# Designing a minibinder for the putative protease YdeA

The surface of YdeA covered by this minibinder was a patch of helices and adjoining loops, with charged, polar and aromatic side chains. The binder met it with two helices and the loop between them.

Target sequence: MPRIALALTEDFADWEPALLIAAARGYLGVDIVTASPDGAPVTSMGGLNVTPDMAYYELDPETIHALVIPGGLIWEKGAAPDFTDLVHRFRTQHRVVAGICAAASALAGTGVLNHVAHTGNSVDSHSKYESYQGAEHYRDQPQAVSDKGIITAPGSAPVTFAAEVLKALDLWGPEAEAEIAVFSAEHR

Starting binder: MKKMTKKEYLARRRDLIARAEFNLQDPIDSGVGDDPEIMARGIRNAAEAIRQIGENDERYRRQ

The predicted pose of the binder on its target:
Amino acid sequence: MPRIALALTEDFADWEPALLIAAARGYLGVDIVTASPDGAPVTSMGGLNVTPDMAYYELDPETIHALVIPGGLIWEKGAAPDFTDLVHRFRTQHRVVAGICAAASALAGTGVLNHVAHTGNSVDSHSKYESYQGAEHYRDQPQAVSDKGIITAPGSAPVTFAAEVLKALDLWGPEAEAEIAVFSAEHR
Amino acid sequence: MKKMTKKEYLARRRDLIARAEFNLQDPIDSGVGDDPEIMARGIRNAAEAIRQIGENDERYRRQ
Repeated sequence: MPRIALALTEDFADWEPALLIAAARGYLGVDIVTASPDGAPVTSMGGLNVTPDMAYYELDPETIHALVIPGGLIWEKGAAPDFTDLVHRFRTQHRVVAGICAAASALAGTGVLNHVAHTGNSVDSHSKYESYQGAEHYRDQPQAVSDKGIITAPGSAPVTFAAEVLKALDLWGPEAEAEIAVFSAEHR
Repeated sequence: MKKMTKKEYLARRRDLIARAEFNLQDPIDSGVGDDPEIMARGIRNAAEAIRQIGENDERYRRQ
């Protein structure tokens, strides 16, 4: 049974992880664990109060198969945590790591995007991080990008973000596809 | 001079080990491990993390 960790911050963008975690848990039986930097409660952009299961340092890549980091307003406030140590711990055990919106740029800051195909809100937002050397691998597209267990997406792409995480976990089948694809219908 | 707790010491040690491992593994895992410029950068970054492990261990032992 795959387990997904949701690494939350204050002001996390509710819509970014929502389809993924609801589909994964509700339809596919995936175990979802939540964390905040120190284990304290956080409030989402939408005002939802979340009491996380644990702190970031308690997240164990031996039992957790994917680390998912949503973006949010905390990056605009200059108060986002540094994800480098957490991301490196998961990547050294070859686990899936996924970041969306501002969190995709946070992944750029960890060095994890330097040699894999990826996307995000813009290559310019990634390039603000001194450690980012992956611009030649940036794909300017509206859909999520998946390469070598790294998933990145602009904040406007929660649907393909969900799909790519499930594919990377080998959970993408007819049921998952049917439940996710309906969320694209309103844009047709 | 603020002393490190055992919890703080072990967490920092674990994080530095992961940083060293990532910098050596990532170019290889990404299929670019035969590029000498990329590998040299990863090796330099890993060596710095390893140096910091030694400093952190010595600092904790001496406090």

All structures and binding outcomes here were computed, and none was measured in an assay. Each design made several replacements in the incumbent, the best binder up to that point.

## The two helices of the binder

The first design combined R14E and R41S. In helix 1, Arg14 had hydrogen-bonded to the backbone of target Tyr57 and lain against target Arg89 despite their like charges. In helix 2, Arg41 had hydrogen-bonded to target Gln133. Where these replacements were made, predicted affinity fell steeply, and no reliable bound arrangement emerged. Glutamate might have seemed a better neighbor for Arg89, but it cannot donate a hydrogen bond as arginine does, and serine was probably too short to reach Gln133.

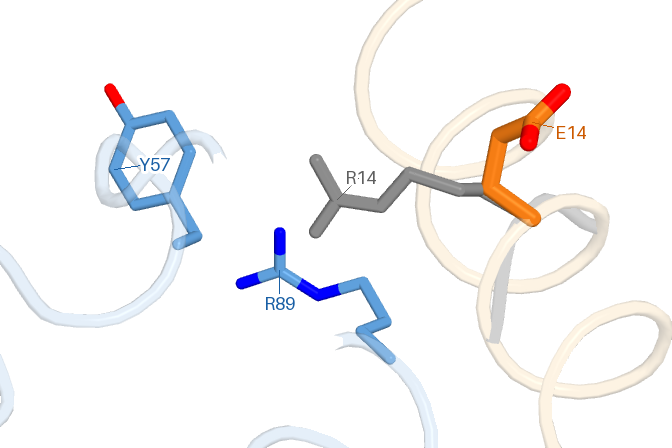
R14E overlaid on the earlier pose beside target Tyr57 and Arg89, with the old side chain gray, the new one orange and target residues blue. Only one of the repeated predictions is pictured each time, with dashes for its possible hydrogen bonds; the discussion ignores those that don't recur across predictions.

Next came D29E and Q52E. Asp29 had grazed target His94 and Lys148, while Gln52 had no lasting contact. This form was predicted to grip the target more tightly and became the incumbent. Glu29 hydrogen-bonded to His94, plausibly through its extra reach, although Glu52, still without a partner, may also have contributed.

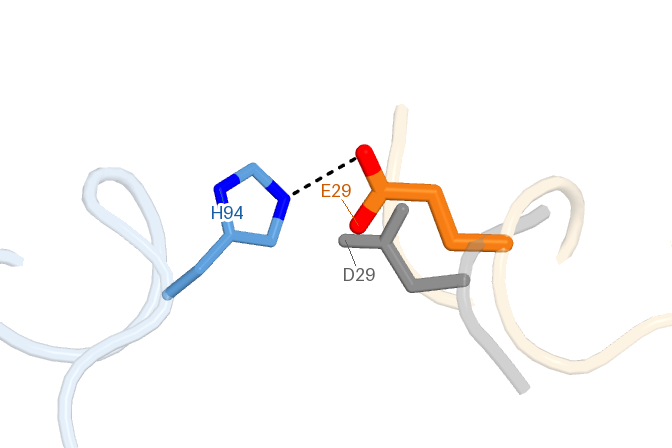
D29E beside target His94.

R14Q, R19F and D26E followed. Arg14 had held target Tyr57 and Arg89, Arg19 had formed a salt bridge with target Asp85, and Asp26 had brushed target Gly111 and His115. The set amounted to a large downgrade in predicted binding, with no dependable placement on the target. Removing two arginines probably cost both the backbone hydrogen bond and the salt bridge.

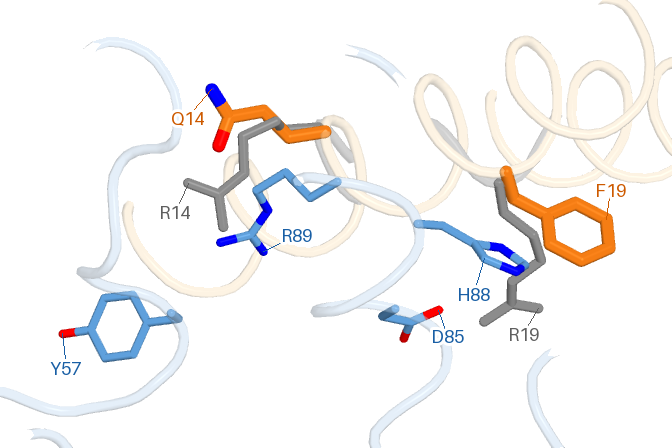
R14Q and R19F with target Tyr57, Asp85, His88 and Arg89.

## The middle of the interface and its flanks

Another design carried F22L, E29R and R41L. Phe22 had nestled against target His88, Arg91, Gly111 and Val112, Glu29 had bonded to target His94, and Arg41 had rested on target Gln133. Modelled binding was far weaker than the incumbent's, and the complex was left uncertain. Leucine may have underfilled the ring's site, though the charge reversal at 29 or the change at 41 could also have hurt.

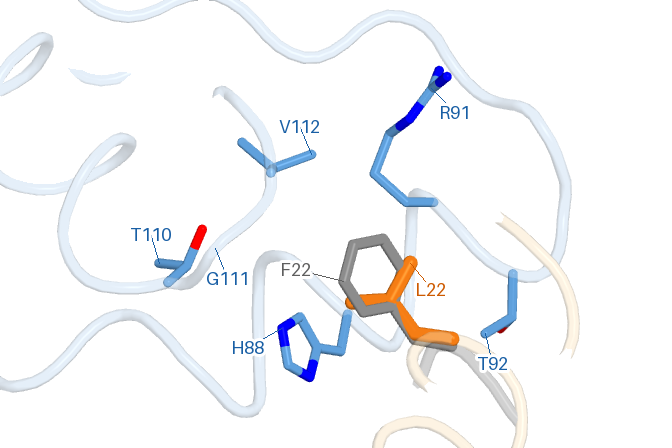
F22L overlaid on the earlier pose among target His88, Arg91, Gly111 and Val112.

K7S was paired with D26Q. Lys7 had lain against target Tyr57 and hydrogen-bonded to it, whereas Asp26 had only skimmed target Gly111 and His115. For this pair, predicted binding was much lower. Gln26 gained a hydrogen bond to the Gly111 backbone, but Ser7 scarcely reached Tyr57, suggesting that a long side chain against that ring mattered more.

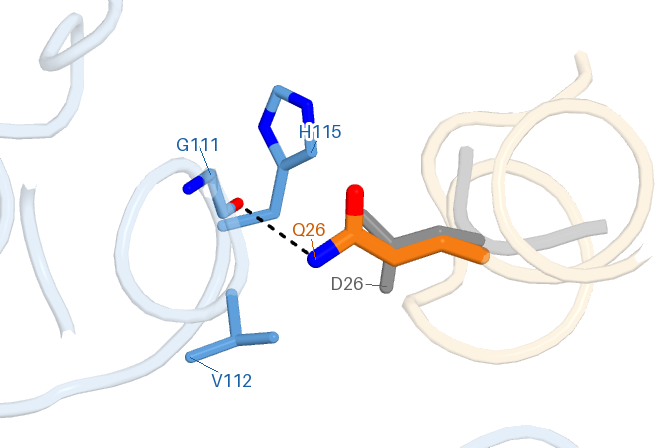
D26Q near target Gly111, Val112 and His115.

S30N, N45K and R62S were tried together. Ser30 had leaned on target His115, and neither Asn45 nor Arg62, both in helix 2, had a steady partner. The predicted outcome was a gain, and all three were carried forward. Asn30 stayed on His115, Lys45 just reached target Ser131, and Ser62 made no stable contact. These small differences did not explain the gain.

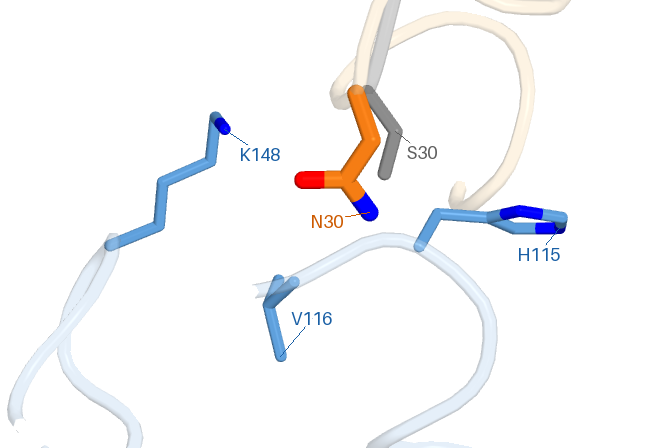
S30N beside target His115, Val116 and Lys148.

## The contacts around target Gln133 and His115

M4L and K6E altered two residues with no regular target contact, while R41F changed the one resting on target Gln133. With these replacements, predicted affinity was roughly preserved, and the incumbent stayed. Phe41 touched Gln133 only lightly, so arginine's charge seemed dispensable there.

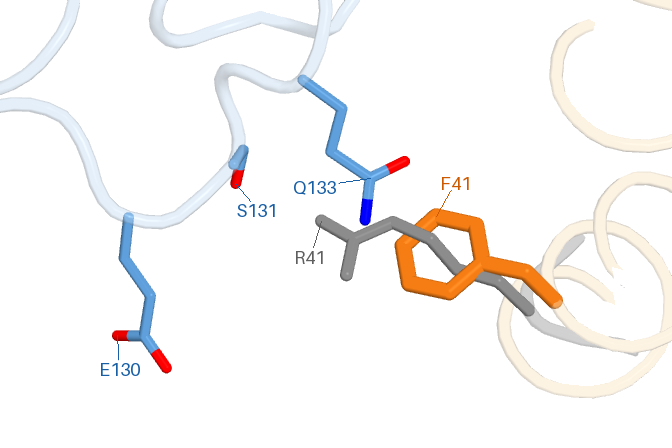
R41F near target Glu130, Ser131 and Gln133.

R19K, N30Q and R41Q then changed the residues meeting target Asp85, His115 and Gln133, respectively. This form was predicted to grip far less tightly. Gln30 added hydrogen bonds to target Lys148, and Gln41 made one to Gln133, but Lys19 lost the Asp85 salt bridge and merely brushed target His88. Keeping the charge was apparently not enough, perhaps because the bridge needed arginine's longer, forked end.

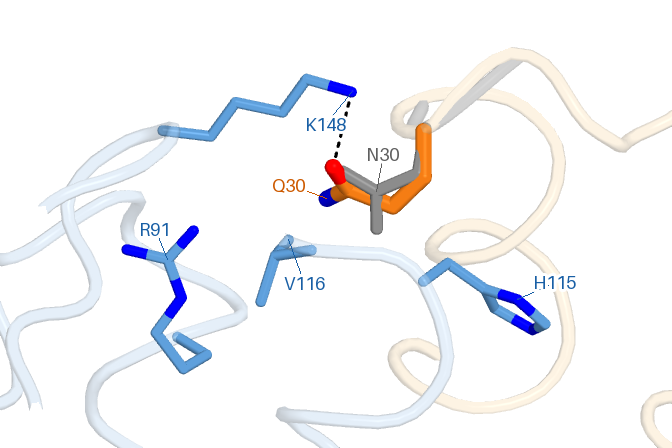
N30Q with target Arg91, His115, Val116 and Lys148.

I17T, E29D and R41Y came next. Ile17 had no persistent contact, Glu29 had bonded to target His94, and Arg41 had lain on target Gln133. The trio proved an upgrade to predicted binding and became the incumbent. Tyr41 packed against Gln133, Thr17 stayed clear of the target, and the restored Asp29 gave up its hydrogen bond, which was evidently not essential. A flat ring can suit a glutamine amide, but tyrosine's contribution was not isolated.

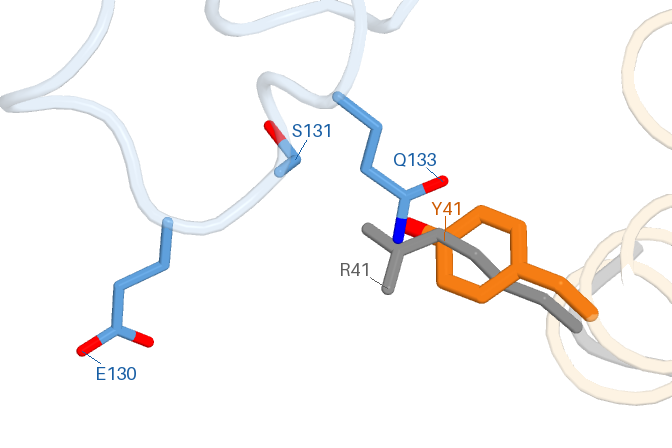
R41Y near target Glu130, Ser131 and Gln133.

## Helix 1 and the connecting loop

F22L was combined with D29Y and V32Y. Phe22 had occupied the site around target His88 and Val112, Asp29 had grazed target His94 and Lys148, and Val32, in the loop, had rested on target His115. Computed binding was far weaker than the incumbent's, with no credible docking. Both designs containing Leu22 had now behaved this way, pointing to a need for the ring, although the two bulky tyrosines might also have crowded the interface.

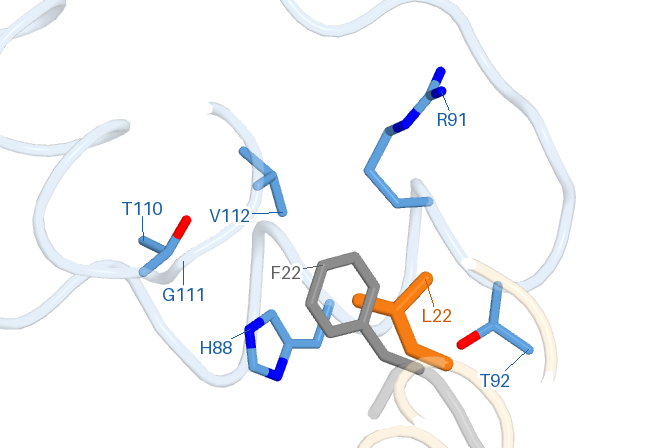
F22L among target His88, Arg91, Gly111 and Val112.

K7R, A18V and R19E lay along helix 1. Lys7 had packed against target Tyr57, Ala18 had lightly touched target His88, Arg89 and Thr92, and Arg19 had paired with target Asp85. For this set, predicted binding was much lower, and the binder's position was unresolved. Glu19 probably turned attraction to Asp85 into repulsion, and branched Val18 may have lacked room.

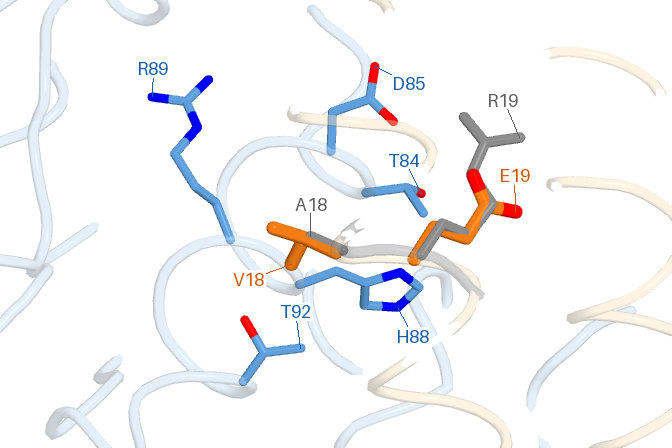
R19E and A18V overlaid on the earlier pose near target Asp85, His88, Arg89 and Thr92.

## The charged patch and the outer contacts

D15S accompanied Y41F. Asp15 had formed a salt bridge with target Arg89 while sitting close to the like-charged target Asp85, and Tyr41 had covered target Gln133. The predicted outcome was a large loss. Ser15 hydrogen-bonded to Arg89 and Phe41 lay against target Ser131 and Gln133, but binder Arg14 lost its hold on target Tyr57 and Arg89, and binder Asn30 left target Lys148. Since Phe41 had been tolerated earlier, the missing charge at 15 was the likelier cause.

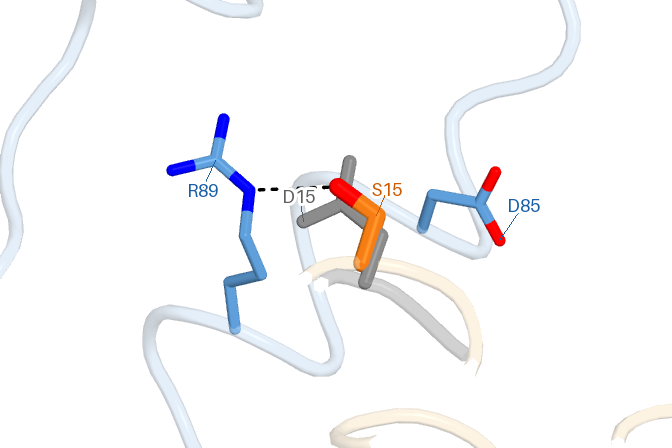
D15S beside target Asp85 and Arg89.

N30H, Y41R and K45N formed another design. Asn30 had touched target His115 and Lys148, Tyr41 had met target Gln133, and Lys45 had no steady contact. With these changes, predicted affinity dropped. His30 additionally reached target Val116, Arg41 still met Gln133, and Asn45 had no partner. The contacts offered no clear reason, though two replacements undid parts of earlier gains.

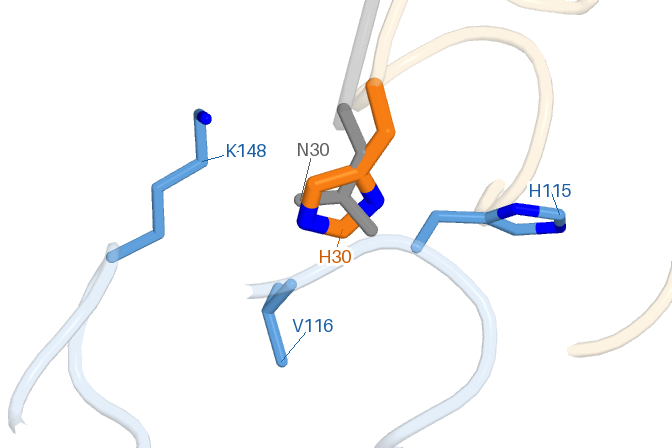
N30H beside target His115, Val116 and Lys148.

D15N and I38S changed the partner of target Arg89 and a helix 2 residue resting on target His115. This form was expected to grip much less tightly. Asn15 offered Arg89 a hydrogen bond in place of the salt bridge, and Ser38 hardly touched His115. Asparagine has nearly the shape of aspartate, which again suggested that charge mattered, but the lost nonpolar packing could equally have been responsible.

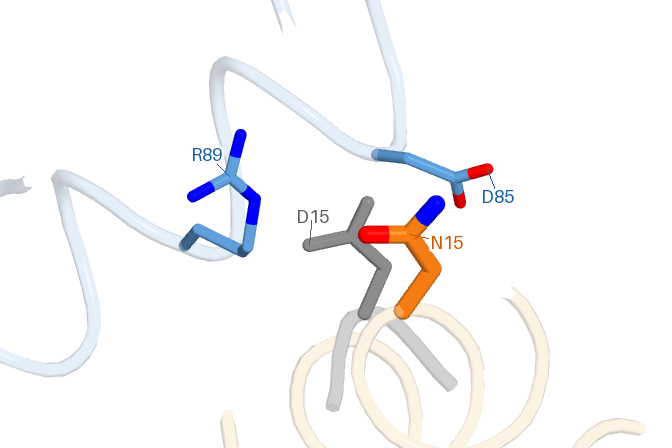
D15N beside target Asp85 and Arg89.

K7Y, E21L and Y41E altered residues that had lain on target Tyr57, grazed target Thr92 and covered target Gln133, respectively. The set was a downgrade to predicted binding. Tyr7 kept contact with Tyr57 and Leu21 settled against Thr92, but Glu41 no longer engaged the target, possibly outweighing that added packing.

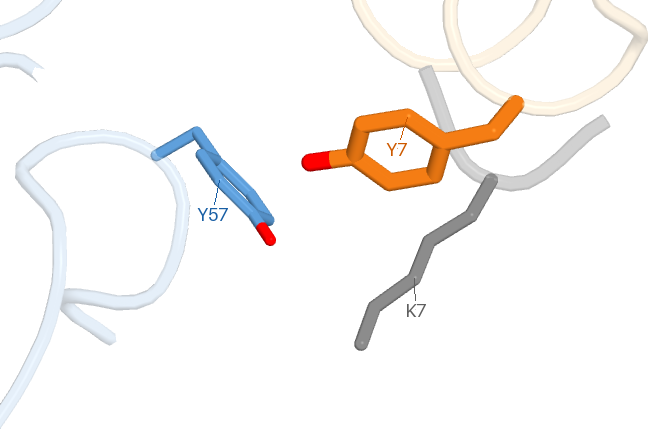
K7Y beside target Tyr57.

## The interface as a whole

The best design was the one formed by adding I17T, E29D and R41Y. Relative to the start it carried I17T, S30N, R41Y, N45K, Q52E and R62S. Its predicted binding was far better, and its interface was modelled with confidence.

Final binder: MKKMTKKEYLARRRDLTARAEFNLQDPIDNGVGDDPEIMAYGIRKAAEAIREIGENDERYRSQ

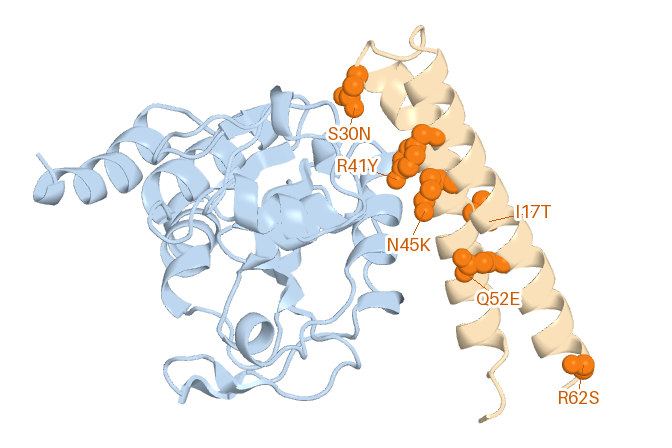
The final complex, with the target pale blue, the binder pale orange and side chains differing from the start as orange spheres.

Because replacements always came in groups, the preferences at single positions remained inferences. On binder helix 1, the predictions favored Arg14 against the backbone of target Tyr57, Asp15 paired with target Arg89, Arg19 paired with target Asp85, and Phe22 against target His88, Arg91, Gly111 and Val112. They also favored a long side chain such as Lys7 on Tyr57, with Asn30, Val32 and Ile38 around target His115 and Tyr41 on target Gln133.

The predictions argued against removing the charges at binder positions 14, 15 and 19, substituting lysine at 19, shrinking the side chains at 7, 22 or 38, and placing an acid at 41. New hydrogen bonds elsewhere did not make up for disturbing those contacts.